Researcher: The target is branched-chain amino acid aminotransferase/4-amino-4-deoxychorismate lyase from Chamaesiphon.

Target sequence: MGNLYWYCGELIAADTIELKIDDPGLLYGATVFTTFKTATLSTYLYELHCDRLRFSIDDLDWCQPDWAKVRSGVAYLMPHFSILRVTIFFDGRELITGRELPPNLANWQQEGVTAIIADGQLTRSLSQHKTGNYLAPWLALKQARNNNIQEAILINDRGDWLETTTGNLWGYRDGCWYTPPLSAGILPGIARSQILATLIQQNRQVLEIEWTPAWVKDLESIGYSNSVIDFIPIHTVITPVGTLNYAASHPAIAEVRSL

Starting nanobody, numbered sequentially along the chain: EVQLVESGGGVVQPGGSLRLSCAASGFTFSDYGMYWYRQAAGIERELIASIRTSGKTYYVDSVKGRFTISRDNSENTMYLQMNSLRAEDTGLYYCAKSNLGMGIPLRYPEYIDVWGQGTLVTVSS

Backbone model:
Amino acid sequence: MGNLYWYCGELIAADTIELKIDDPGLLYGATVFTTFKTATLSTYLYELHCDRLRFSIDDLDWCQPDWAKVRSGVAYLMPHFSILRVTIFFDGRELITGRELPPNLANWQQEGVTAIIADGQLTRSLSQHKTGNYLAPWLALKQARNNNIQEAILINDRGDWLETTTGNLWGYRDGCWYTPPLSAGILPGIARSQILATLIQQNRQVLEIEWTPAWVKDLESIGYSNSVIDFIPIHTVITPVGTLNYAASHPAIAEVRSL
Amino acid sequence: EVQLVESGGGVVQPGGSLRLSCAASGFTFSDYGMYWYRQAAGIERELIASIRTSGKTYYVDSVKGRFTISRDNSENTMYLQMNSLRAEDTGLYYCAKSNLGMGIPLRYPEYIDVWGQGTLVTVSS
């Protein structure tokens, strides 16, 4: 985080914020958020991020923010940061914070990363929404990072692979791309929607199917997507019963990386 | 291949009714919200109605109370029942899908990833 943020219509030169001690955003994670890169943000991409927030706010029966204030806050902060996070509290307060891209991002995008299968109890609640109730994915990621593993794959009670702690899963096999279906209980990711659109436009095969433990062993290459990192291959997955290896430099990756 | 195919357009007198259908294929229809847009001659496509996977609906003010959007997930089909038609309802009607799957009113048609070819509705006396 930098020493500059936007809160409820004001640009504030600080790295701390004051909240009431009974704030539901603090106590229960009663917020929704979105994160995007500033360098590649178009008007249409910005509005798509905002529409996902509107969906969650409406579905949760929360208060819509002043969208003019949200737009103004993003506009004022864009020159100062590579990444912006827009957070909307349950009562409509907007908080916009910024940070920088990871210095190793390009290396991760080229060489891929290791992931571990998360504990089955660490599930992302209300999975169709990107809420501040993020303790379980945060714990899964923290445990992975403490063991020099870059990501964790979240699973359902049957062991099906759903998403990573920060992104949507993608797999490639024999001319076809695969991603878990929305009905599996994953986030409807902005980058996921962009990749689907690109694959369809390029007449590539793509299927939304469940990723069972047996089926994932047949994939040639896998990776994950989000609005910050675009696409990162996963070359190694550590499971409770062994290690799975995937091609991080598979030629098909260019079909999703060039987005 | 993802496809949306509209049908049911035609010529009708003011006050009349039409029922449009949109047949969907190439994706899991029940996972996605769906949309109806309308385009009058020389004008941008405008949203008229949407329906979420939950069945929750949205209508623009100009059609509210006259049009009913519905879906049949077992037939992969969305419908638009248009009653009390007016001359200003004349135009091409498109069904549409966004890869986000939400089904809430989207501000701009540029968010739509898949369009049908459109079916013409003409309301004239």

Modeller: All structures and binding effects here are computed predictions, not measurements.

Researcher: Does Y32→N, in the binder's CDR1, raise affinity?

Modeller: No, predicted affinity falls. The tyrosine rests against target L182 and E208 and hydrogen-bonds to E208. The mutant has no reliable pose, but asparagine probably lacks the reach and surface to do both jobs.

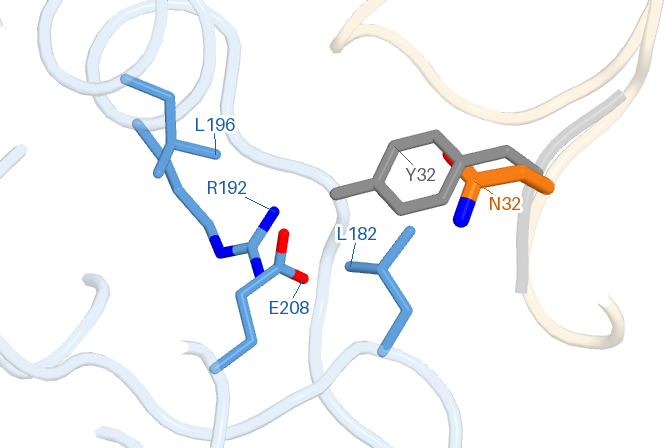
Y32→N with target L182 and E208, showing the old side chain in gray, the new in orange and target residues in blue. Dashes in these pictures mark polar contacts in a single prediction; some don't hold up in repeat predictions, and the text doesn't count them.

Researcher: Does Y32→L hold the target more tightly?

Modeller: Seemingly not; its predicted grip loosens. Its placement is uncertain, but leucine has neither ring nor hydroxyl, suggesting that hydrophobicity alone is insufficient here.

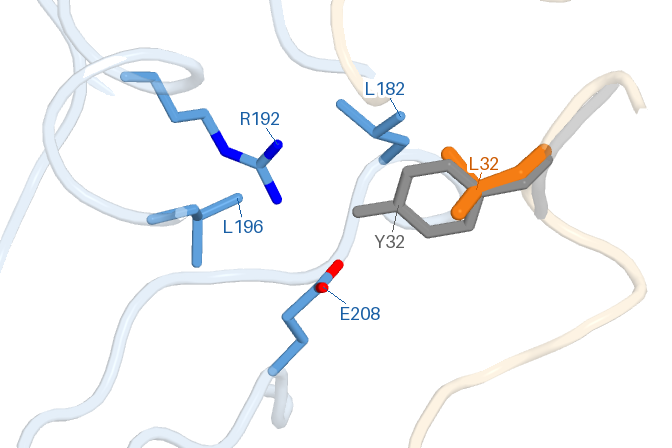
Y32→L laid onto the parent's pose, with target L182 and E208.

Researcher: Is N99→T + L100→E, in CDR3, better, worse or a tie?

Modeller: Worse, as modelled. Binder N99 hydrogen-bonds to the backbone of target S193 and touches L196, while binder L100 lies against target L48, P188 and I190. The new contacts are unresolved. A charge in that nonpolar patch could be costly, though either replacement may be responsible.

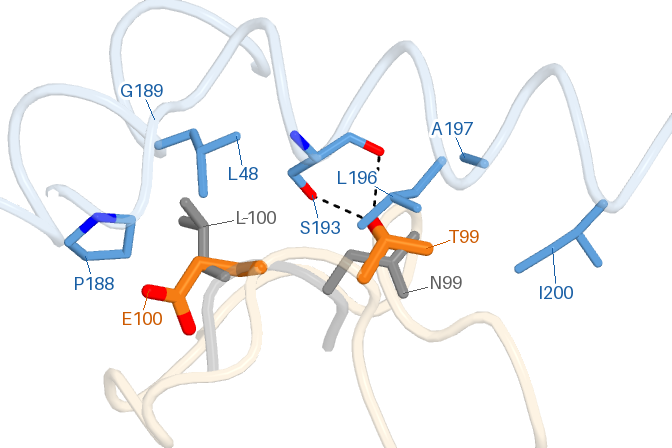
N99→T + L100→E with target L48, P188, S193 and L196.

Researcher: Does L106→E, also in CDR3, leave the target bound more firmly than the parent sequence does?

Modeller: No, less firmly, by prediction. The leucine sits against target D51. No dependable pose emerges, but glutamate would plausibly repel that aspartate.

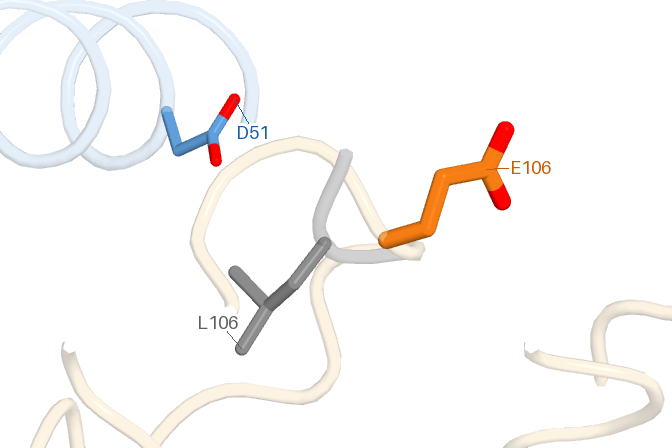
L106→E laid onto the parent's pose, with target D51.

Researcher: Is Y32→W + Y111→T a gain, a loss or neutral for binding?

Modeller: A predicted loss. Binder Y111, in CDR3, covers target Y44, E47 and L48 on a helix. Threonine offers less surface, while tryptophan at 32 lacks the hydroxyl suited to target E208. The mutant cannot be placed reliably, and the effects cannot be separated.

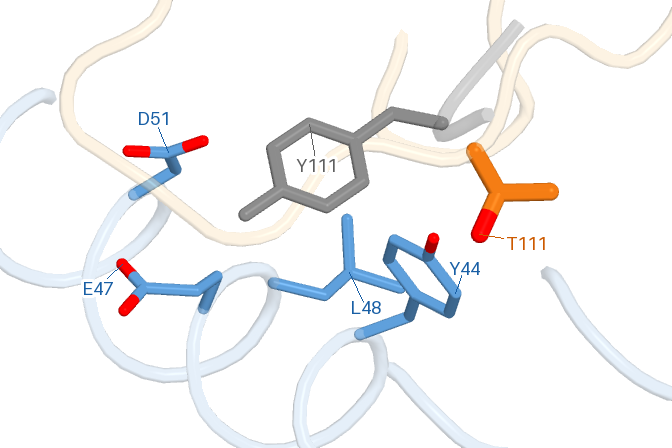
Y111→T laid onto the parent's pose, with target Y44, E47 and L48.

Researcher: Does N99→E + L106→N improve affinity?

Modeller: No, computed affinity drops. Glutamate may forfeit the hydrogen bond to target S193, and asparagine may fit against target D51 less well than leucine. Without a trustworthy pose, both remain conjectures.

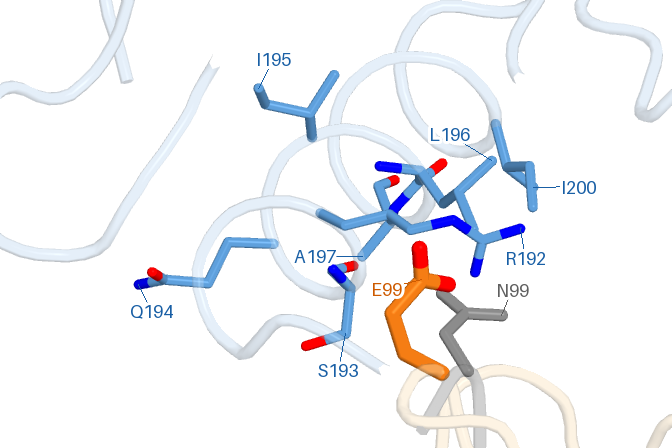
N99→E laid onto the parent's pose, with target S193 and L196.

Researcher: Does R52→K + L106→Y hold on more tightly?

Modeller: Seemingly not; the modelled grip weakens. Binder R52, in CDR2, lies against target F55 and forms salt bridges with D58 and D59. Lysine keeps the charge but loses the flat guanidinium group, and tyrosine might crowd target D51. The geometry is uncertain, so either could matter.

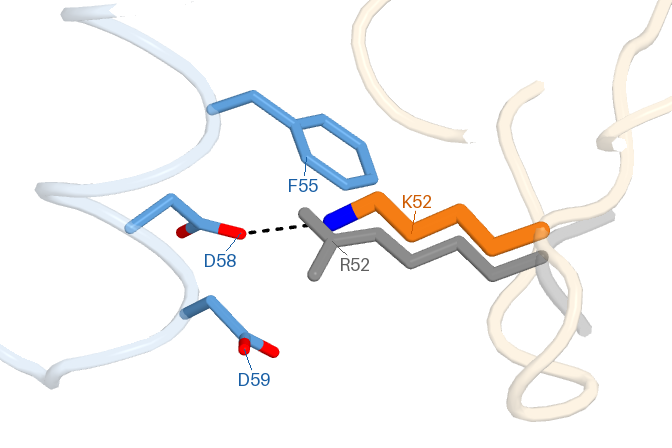
R52→K with target F55, D58 and D59.

Researcher: How would you tag Y32→S: better, worse or tie?

Modeller: Worse, in the prediction, so the starting design remains the parent sequence. The pose is unsettled, but serine's hydroxyl probably falls short of target E208, with no ring left to meet L182.

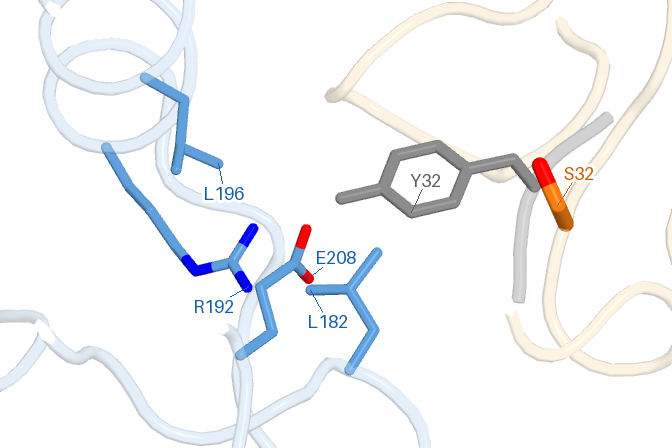
Y32→S with target L182 and E208.

Researcher: Does T28→I + E110→I bind the target more firmly than the parent sequence?

Modeller: Yes, far more firmly, by prediction, and both replacements are carried forward. In CDR1, T28 has no lasting contact, whereas I28 reaches target P181 and E208. In CDR3, I110 meets target Y44 as glutamate does, but a nonpolar side chain may suit that ring better. Binder D31 also gains a hydrogen bond to the backbone of target L182. Neither replacement can take the credit alone.

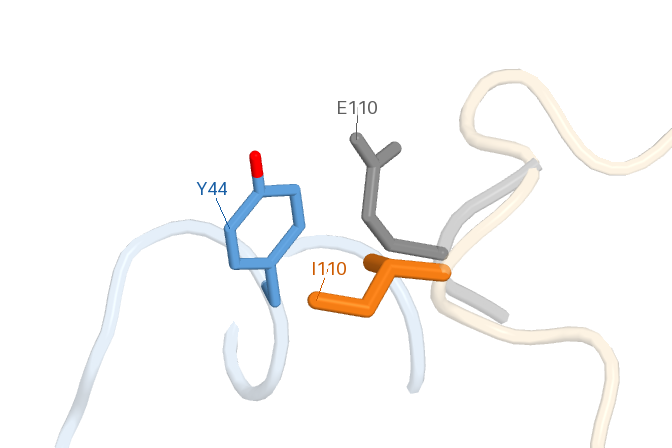
E110→I with target Y44.

Researcher: Would you label Y32→R a gain, a loss or neutral?

Modeller: A large predicted loss against the new parent sequence. Arginine might seem a natural partner for target E208, yet it yields no credible pose. As with the other single replacements here, tyrosine's combination of packing and hydrogen bonding appears hard to reproduce.

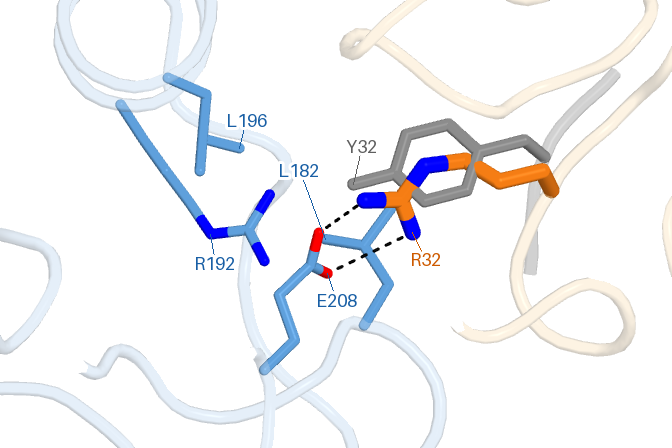
Y32→R with target L182, R192 and E208.

Researcher: Does N99→R + Y108→W bring a gain in affinity?

Modeller: No, predicted affinity falls sharply. Binder N99 still bonds to target S193, while Y108, in CDR3, has no stable contact in this parent sequence. Arginine may be too long for the asparagine's site, but the mutant's contacts are unknown and tryptophan could contribute.

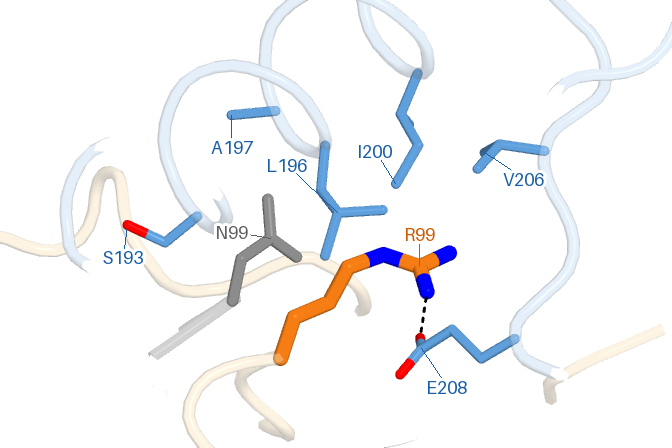
N99→R with target S193, L196 and I200.

Researcher: Does I104→Y + Y111→A grip the target more tightly?

Modeller: Seemingly yes, far more tightly as modelled, and this becomes the parent sequence. In CDR3, I104 touches target D51 and F55; tyrosine instead lies along R54, F55 and D58 of that helix. Binder A111 gives up the packing against target Y44 and E47 and only grazes L48 and D51. Relative to the preceding parent, binder R52 gains a salt bridge to target D59, and binder D31 loses its bond to the backbone of target L182. The broad ring at 104 may outweigh the losses, or alanine may let the loop settle; neither is tested alone.

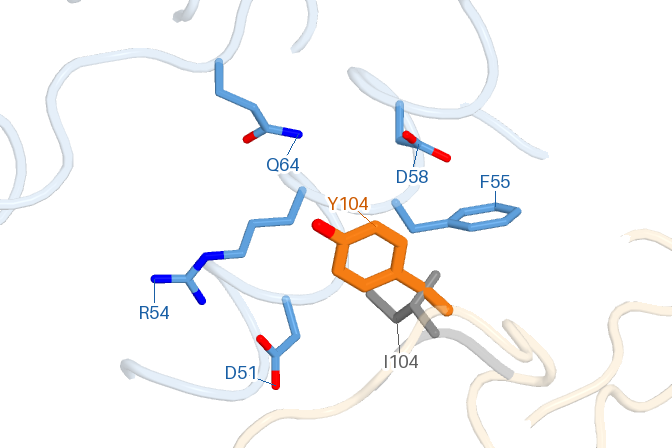
I104→Y with target D51, R54, F55 and D58.

Researcher: Is the binder's R52→L better, worse or a tie?

Modeller: Far worse, by prediction. Arginine engages target F55, D58 and D59, whereas leucine makes no persistent contact. The salt bridge from binder K56 to target D58 also disappears, as does the packing of binder M102 and I110 against target D51 and Y44, respectively. Binder Y104 gains a hydrogen bond to target D58 and binder Y108 meets target R54, apparently without compensating. This acidic patch seems to need a positive partner.

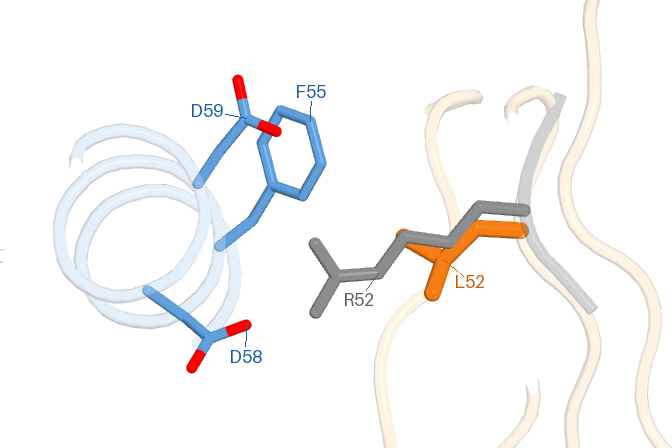
R52→L with target F55, D58 and D59.

Researcher: Does Y108→R leave the target more firmly bound than the parent sequence does?

Modeller: Yes, it is expected to bind more firmly, and the replacement is kept. Neither side chain touches the target consistently. Elsewhere, binder I110 gains contact with target E47, and binder M102 loses contact with target R52. These shifts do not clearly explain the improvement.

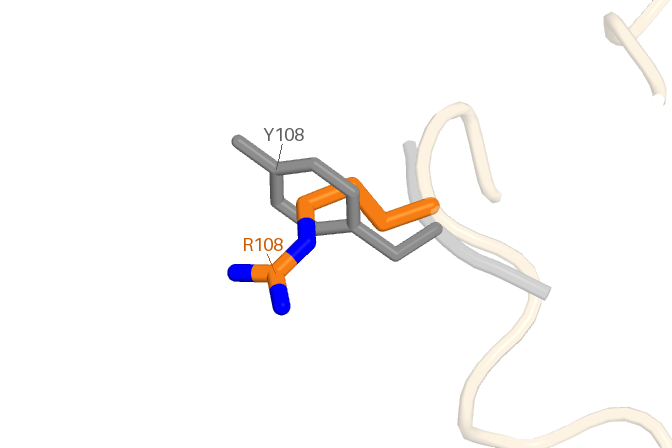
Y108→R, with no target residue near enough to be drawn.

Researcher: Which design is best overall?

Modeller: The one carrying T28→I + I104→Y + Y108→R + E110→I + Y111→A, predicted to be far better than the start.

Its sequence: EVQLVESGGGVVQPGGSLRLSCAASGFIFSDYGMYWYRQAAGIERELIASIRTSGKTYYVDSVKGRFTISRDNSENTMYLQMNSLRAEDTGLYYCAKSNLGMGYPLRRPIAIDVWGQGTLVTVSS

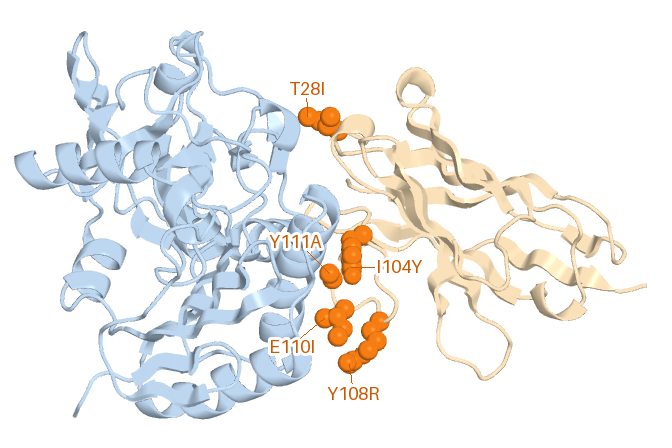
The whole final complex, with the target pale blue, the binder pale orange and side chains differing from the start as orange spheres.

Researcher: What does this target want from a binder?

Modeller: The predictions favor positive charge facing target D58 and D59, supplied by binder R52 and K56. Along the same helical stretch, they favor nonpolar or aromatic side chains: binder M102, Y104 and L106 around target D51 to D58, and binder I110 against target Y44 and E47.

Around target P181, L182, S183 and E208, they favor a nonpolar I28, a hydrogen-bonding D31 and especially Y32 in the binder. Binder N99 offers a compact amide to the backbone of target S193, and binder L100 a hydrophobic surface to target I190. Arginine at 108 helps for unclear reasons, while the support for I28 with I110, and Y104 with A111, applies only to those pairs.

The predictions argue against replacing binder Y32, removing the charge at 52, or placing an acid at 106 beside target D51. Mutants that alter N99 or L100 also fare worse, although each carries another replacement.